A binder for this site on the Streptomyces muconolactone isomerase domain-containing protein faced a mixed surface. Greasy side chains lay among acidic ones on a helix, with a histidine and arginines on neighbouring strands and loops. The problem was to cover the nonpolar patches without stranding charged groups away from water. Every structure here was computed, and every verdict on binding was a prediction from a modelled interface, not a measurement.

The target sequence was: MSQPPKTSVLAVFATTPHTTEDDIAKVVGAELAHVKELVDAGVIDRGYHRTDRRGAVLLVNAETTDAAKEILDDLPAVKAGVIELASIIPLVPLPLPQG

The starting nanobody, numbered sequentially rather than by an antibody scheme, was: QVQLVESGGGLVQSGDSLRLSCTASGRLSHFYLVGWYRQAPGKRRELVADILVGGTTNYADSVKGRFTISRDNTKDTVYLQMNSLKPEDTAVYYCNAQVFLGPEEYWGKGTQVTVSS

Predicted complex (target, then binder):
């Protein structure tokens, strides 16, 4: 049996327009704990700050965008409305030239 | 732009206490994570303690039980109470502040702590 390409999902987040620092303060502890669980479980592979606005980009190990969205909708900061998922893109590896 | 200014360092003897202060030129509550790092000569910079805007603290194993971090948003200041100081605590201590989901990270210029035996 051939091995299917490993699927990842690129998730782009932004802070919501009316989020205050007080809103962030209420959720940030739970958010970091939850993200740590996902990182330790190998669900979140990499994360990046955005430089175009407040937000993040996460590379998620999930088979479909639906599976990734289900995981990400459970994030405390998403549930609290502090961040929102702006874009979600399914990916497979792009073979790059090797030296 | 935000500046972080550390103070309270100095030369003390083993067993003494010091309290470091880090005052932000802007609102400290803007930063979700503020902390103290230290760097001894010839060593890499290491985390000492940090504190979330919600109050949760985290400490390096080497300082647990001896150091206490706290923040006072009304004074825009983070404190590091250092008790039972040891020669191994000798280092330049730096304040660091980070913004939630922003790339902005700010460092102070540092304050020297020297603990003689």
């Amino acid at each position: 049996m051939s091995q299917p390409p490993k699927t990842s999902v690129l998730a782009v987040f932004a802070t919501t327009p009316h989020t205050t620092e007080d809103d962030i303060a209420k959720v940030v502890g739970a958010e970091l704990a939850h993200v740590k669980e996902l990182v330790d479980a190998g669900v979140i592979d990499r994360g990046y700050h955005r430089t175009d606005r407040r937000g993040a980009v996460l590379l998620v190990n999930a088979e479909t965008t639906d599976a990734a969205k289900e995981i990400l909708d459970d994030l405390p900061a998403v549930k609290a409305g502090v961040i929102e998922l702006a874009s979600i893109i399914p990916l497979v590896p792009l073979p790059l030239p090797q030296g | 732009q935000v500046q972080l200014v550390e103070s309270g360092g100095g030369l003390v003897q083993s067993g003494d206490s010091l309290r470091l202060s880090c005052t932000a030129s802007g609102r400290l509550s803007h930063f979700y994570l503020v902390g103290w790092y230290r760097q001894a000569p010839g060593k890499r910079r290491e985390l000492v303690a940090d504190i979330l805007v919600g109050g949760t603290t985290n400490y390096a194993d080497s300082v647990k039980g001896r150091f206490t971090i706290s923040r006072d948003n009304t004074k825009d200041t983070v404190y590091l109470q250092m008790n039972s100081l040891k020669p191994e605590d000798t280092a330049v201590y730096y304040c660091n502040a980070q913004v939630f989901l922003g790339p902005e990270e700010y460092w102070g210029k540092g304050t020297q702590v020297t603990v003689s035996s």

This was the first working design, and all three of its binding loops met the target. In CDR1, Tyr32 lay against the target's Val28 and Leu32. In CDR2, Leu52 and Val53 touched target Leu32 and Ala25, respectively. In CDR3, Phe100 covered target Ile24 and Val28, while residues 100 to 102 made backbone hydrogen bonds to target Arg54, Gly55 and His49.

The first variant changed serine 29 to aspartate and tyrosine 32 to asparagine, for a large predicted loss. Ser29 had only grazed target Glu21, whereas Tyr32 had rested on two hydrophobic side chains. A polar amide may have suited that patch poorly, but no reliable pose emerged to show it.

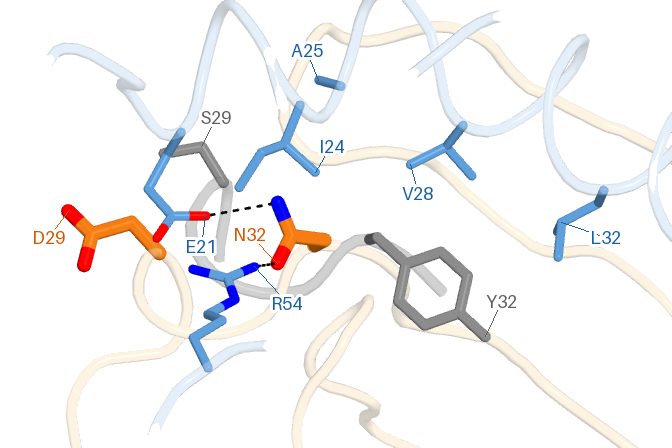
Tyrosine 32 to asparagine and serine 29 to aspartate near target Glu21, Val28 and Leu32, with old side chains gray, new ones orange and target residues blue. The close-ups each come from a single predicted structure, whose polar contacts are dashed; some don't hold up in repeat predictions, and the text doesn't count them.

Swapping valine 53 to phenylalanine and leucine 101 to tyrosine made the nanobody less likely to bind, by the model. The original residues had sat against target Ala25 and Gly55. Rings might have crowded these spots, though the variant could not be placed with confidence.

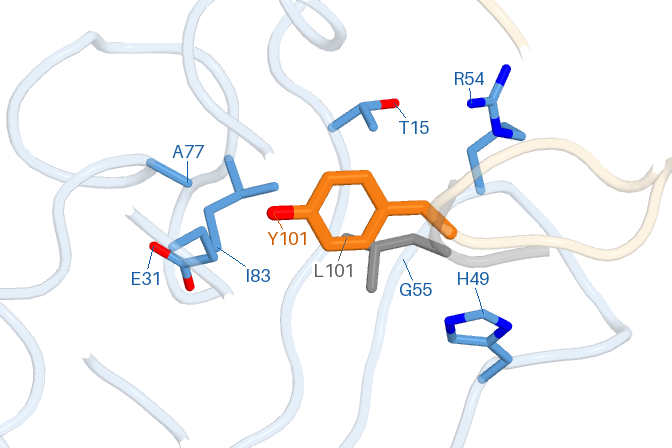
Leucine 101 to tyrosine near target Thr15, Gly55 and Ile83.

Histidine 30 to aspartate with glycine 54 to tyrosine gave a predicted loss. The old residues had merely brushed target Glu21 and Ala25, and the new pose was uncertain. Repulsion between Asp30 and the acidic helix was one possible cause.

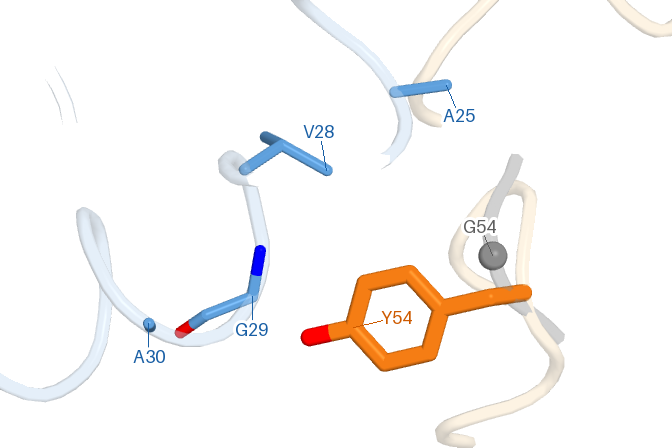
Glycine 54 to tyrosine beside target Ala25, Val28 and Gly29.

With valine 53 to isoleucine and proline 103 to valine, binding became far less likely, by the model. Val53 had met target Ala25, and Pro103 target His49. No dependable pose remained; added bulk at 53 or the loss of proline's rigidity could have been responsible.

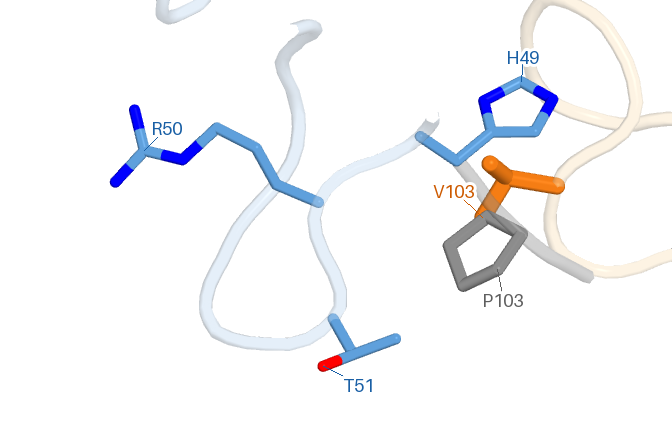
Proline 103 to valine, laid onto the earlier pose, near target His49 and Thr51.

Changing leucine 101 to lysine and glycine 102 to asparagine brought a large predicted loss. This stretch had hydrogen-bonded through its backbone to target Gly55 and His49. Lysine may have put a charge where leucine had been sheltered, but the variant had no trustworthy pose.

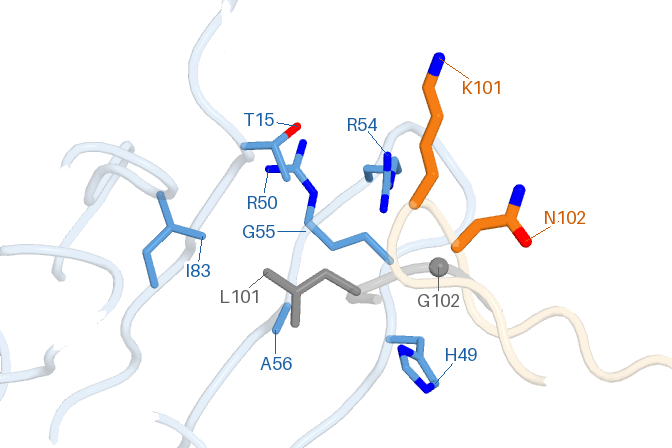
Leucine 101 to lysine and glycine 102 to asparagine, laid onto the earlier pose, near target His49 and Gly55.

Leucine 52 to histidine with glycine 54 to leucine left predicted binding about the same. His52 kept little of the old contact with target Leu32, while Leu54 settled against that residue, so one swap may have offset the other. Neither was kept.

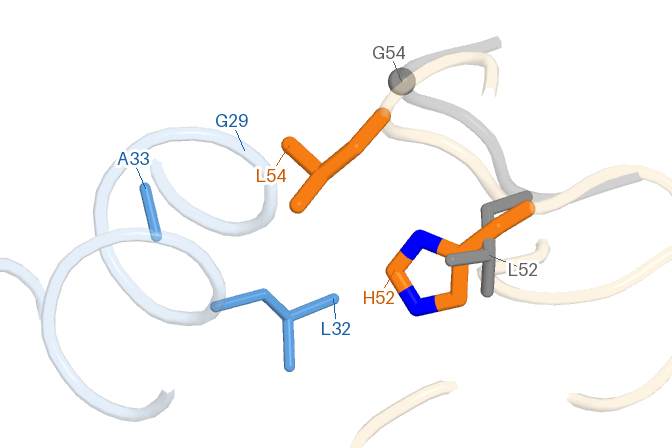
Glycine 54 to leucine and leucine 52 to histidine near target Gly29 and Leu32, with the old binder laid onto the new pose.

Glycine 54 to aspartate and glutamine 98 to lysine produced a predicted gain, and this variant became the working design. Gly54 had skimmed target Ala25, but Gln98 and both new residues lacked any steady target contact. The contacts did not explain the result.

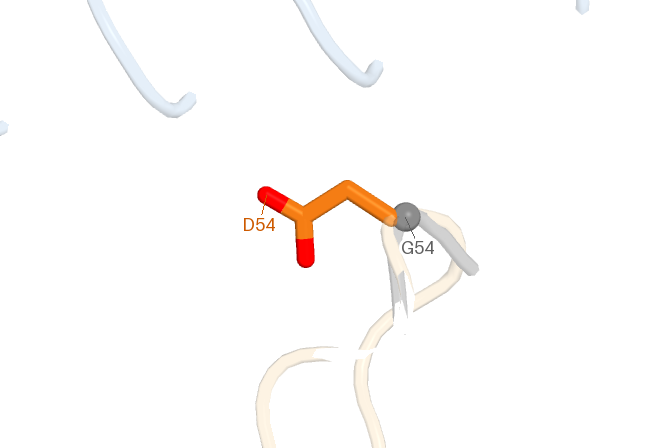
Glycine 54 to aspartate, with the old binder laid onto the new pose and no target residue close enough to draw.

Valine 99 to isoleucine with phenylalanine 100 to arginine was much less likely to bind, by the model. Val99 had scarcely reached the target, whereas Phe100 had been lying against its Ile24, Val28, Glu31 and Leu32. Arginine's charge plausibly disrupted this largely nonpolar contact, although no reliable pose was found.

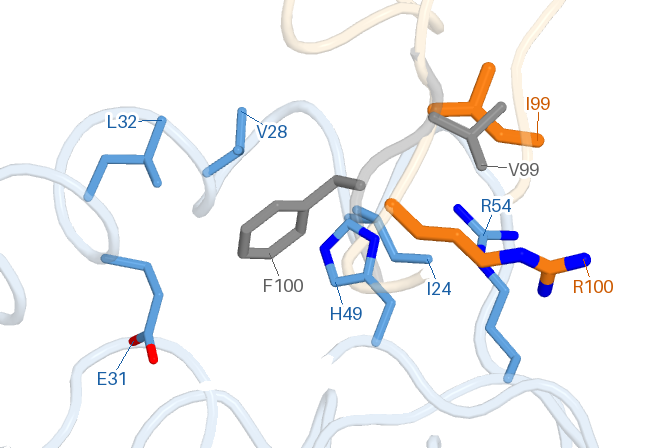
Phenylalanine 100 to arginine and valine 99 to isoleucine, laid onto the earlier pose, near target Ile24, Val28 and Arg54.

Swapping leucine 33 to isoleucine and glycine 102 to lysine yielded a predicted gain, and both were carried forward. Position 33 had no steady target contact either way. Lys102 traded glycine's hydrogen bond to target His49 for packing against target Arg54, despite their like charges, and Pro103 moved from target Thr51 back to His49. The packing may have outweighed the repulsion.

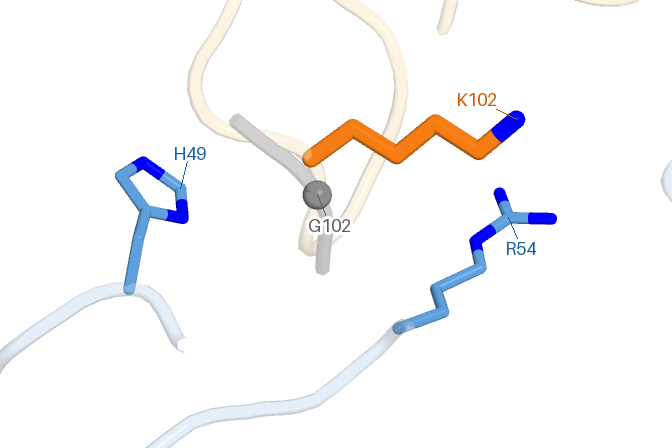
Glycine 102 to lysine beside target His49 and Arg54.

Tyrosine 32 to phenylalanine with phenylalanine 100 to tryptophan was about as likely to bind, by the model, and was not adopted. Phe32 preserved tyrosine's contacts, suggesting that the hydroxyl mattered little. Trp100 reached further, to target Ala77, Val82 and Ile83, without evident benefit.

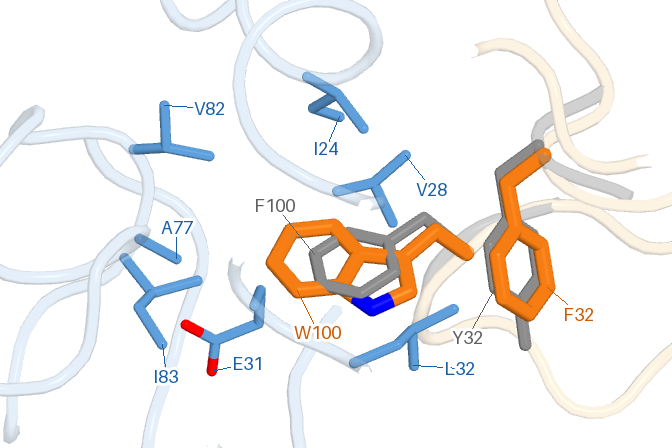
Phenylalanine 100 to tryptophan and tyrosine 32 to phenylalanine among target Val28, Leu32, Val82 and Ile83.

Phenylalanine 100 to tyrosine and proline 103 to asparagine led to a predicted loss. Tyr100 held target Ile24 and Val28 but lost Glu31, and Asn103 only grazed target His49 and Thr51. Thinner packing may have been the cost, even though Lys102 no longer held its charge near target Arg54.

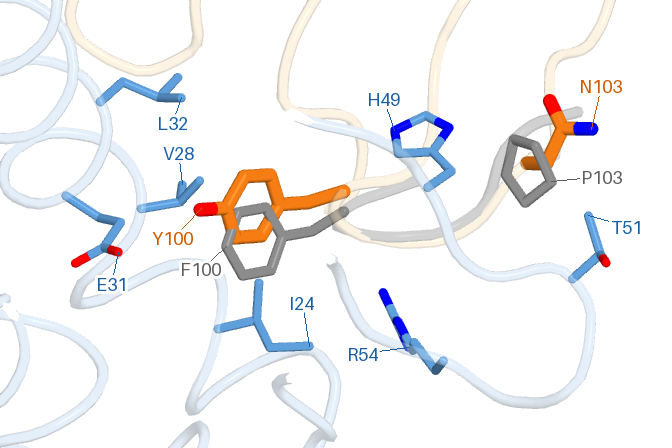
Phenylalanine 100 to tyrosine and proline 103 to asparagine near target Val28, Glu31 and His49.

For leucine 52 to methionine with leucine 101 to glutamine, the predicted loss was large. Met52 still met target Leu32. Gln101 kept the contact with target Gly55, added a backbone hydrogen bond to it and reached target Ala56. These contacts offered no explanation, though removing an amide from water can be costly.

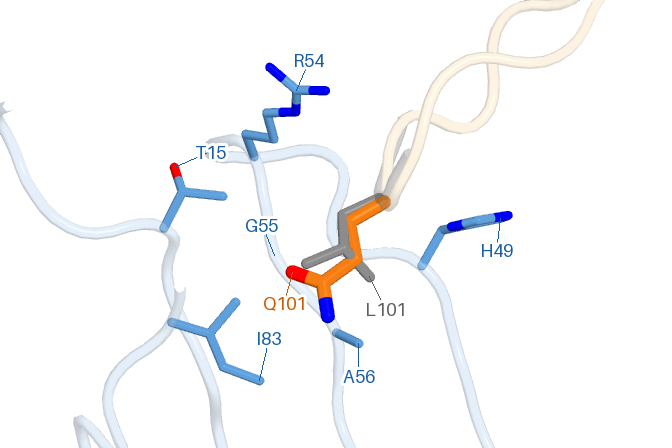
Leucine 101 to glutamine near target Gly55, Ala56 and Ile83.

Serine 29 to aspartate with tyrosine 32 to alanine was more likely to bind, by the model, and became the working design. Ala32 kept target Val28 but gave up target Leu32, which the binder's Ile33 now covered. Asp29 came near the like charge of target Asp22, where serine had made no steady contact. The contrast with the first variant suggested that alanine suited this greasy patch better than asparagine, although the rest of the binder had also changed.

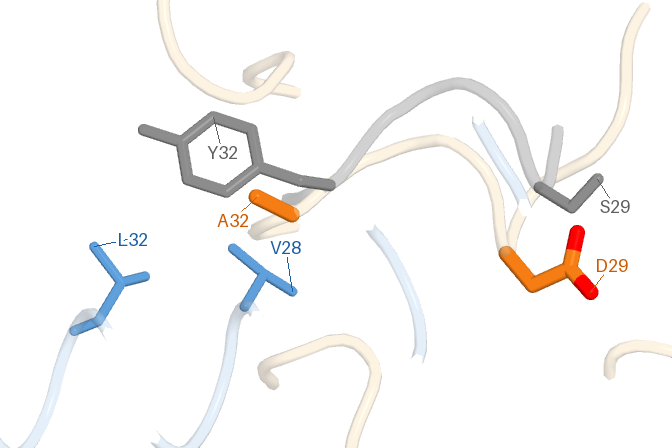
Tyrosine 32 to alanine and serine 29 to aspartate, with target Val28 and Leu32.

Arginine 27 to lysine and aspartate 29 to asparagine made no clear difference to predicted binding and were set aside. Arg27's salt bridge to target Asp22 vanished, but so did Asp29's like-charge pairing with it. The two effects may have cancelled.

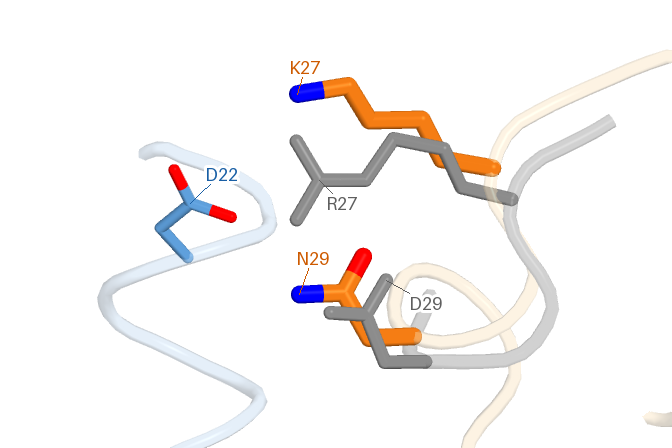
Aspartate 29 to asparagine and arginine 27 to lysine near target Asp22.

Changing lysine 102 to serine and proline 103 to leucine caused a large predicted loss. The pose shifted: Ser102 left target Arg54, Leu103 lay on target Val35 and Val39 instead of His49, and Ile33 lost target Leu32. The original pair may have helped orient the whole binder.

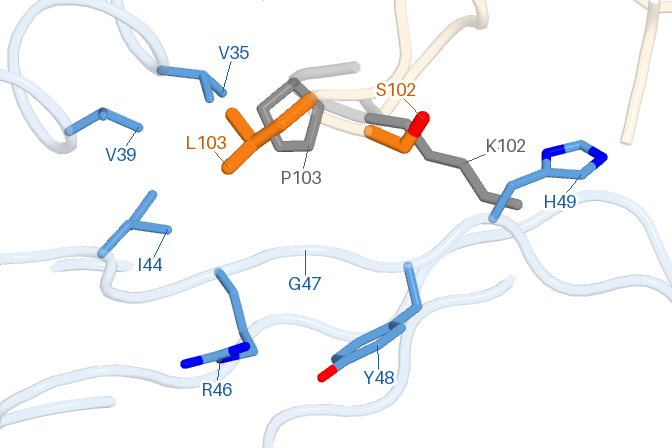
Proline 103 to leucine and lysine 102 to serine near target Val35, Val39 and His49, with the old binder laid onto the new pose.

Phenylalanine 100 to tyrosine with leucine 101 to arginine was less likely to bind, by the model. Tyr100 retained phenylalanine's contacts, and Arg101 added a salt bridge to target Glu31 and a backbone hydrogen bond to target Gly55. Burying polar groups perhaps cost more than those bonds repaid.

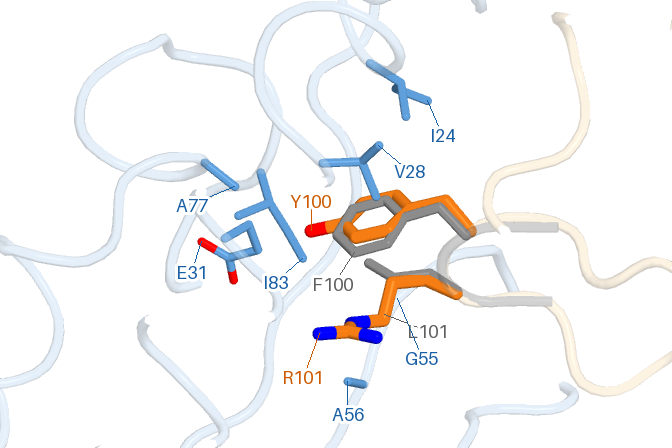
Phenylalanine 100 to tyrosine and leucine 101 to arginine near target Val28, Glu31 and Gly55.

Phenylalanine 100 to leucine and leucine 101 to phenylalanine resulted in a large predicted loss. Leu100 gave up target Glu31, while Phe101 spread onto target Thr15, Arg54 and Ile83. CDR3 gained backbone hydrogen bonds, but His30 lost its hydrogen bond to target Asp22, and Asp54 left target Gly29. Moving the ring may have eased the other loops off the helix.

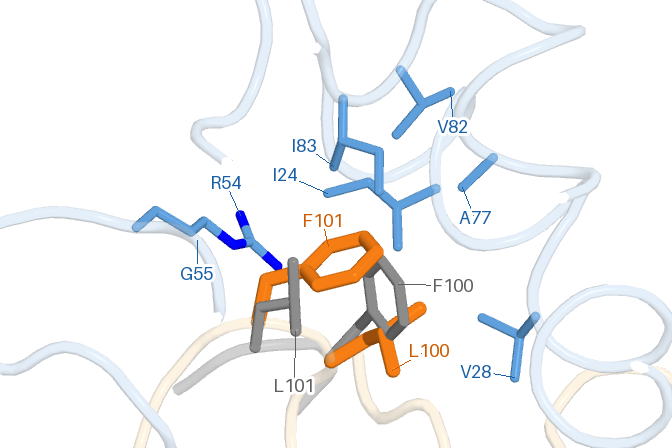
Leucine 101 to phenylalanine and phenylalanine 100 to leucine near target Ile24, Val28, Gly55 and Ile83.

The best design overall carried Asp29, Ala32, Ile33, Asp54, Lys98 and Lys102. It was far more likely to bind than the start, by the model, and its interface was confidently predicted.

Its sequence was: QVQLVESGGGLVQSGDSLRLSCTASGRLDHFAIVGWYRQAPGKRRELVADILVDGTTNYADSVKGRFTISRDNTKDTVYLQMNSLKPEDTAVYYCNAKVFLKPEEYWGKGTQVTVSS

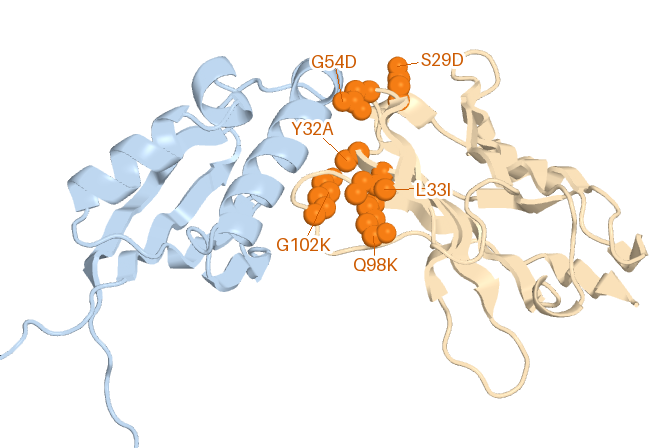
The final complex, with the target pale blue, the binder pale orange and side chains that differ from the start as orange spheres.

The predictions favored nonpolar cover for the target's helix: an aromatic ring at binder position 100 over target Ile24 and Val28, supported by Ala32, Ile33, Leu52 and Val53. Along the target's Gly55, Arg54 and His49, they favored leucine at 101, lysine at 102 and a rigid proline at 103. At the acidic edge, Arg27 and His30 supplied polar partners for target Asp22. Because swaps came in pairs, each preference remained an inference. The choices to avoid, by the model, were asparagine at 32, larger residues at 53, arginine, leucine or tyrosine at 100, polar, charged or aromatic residues at 101, and replacing Pro103.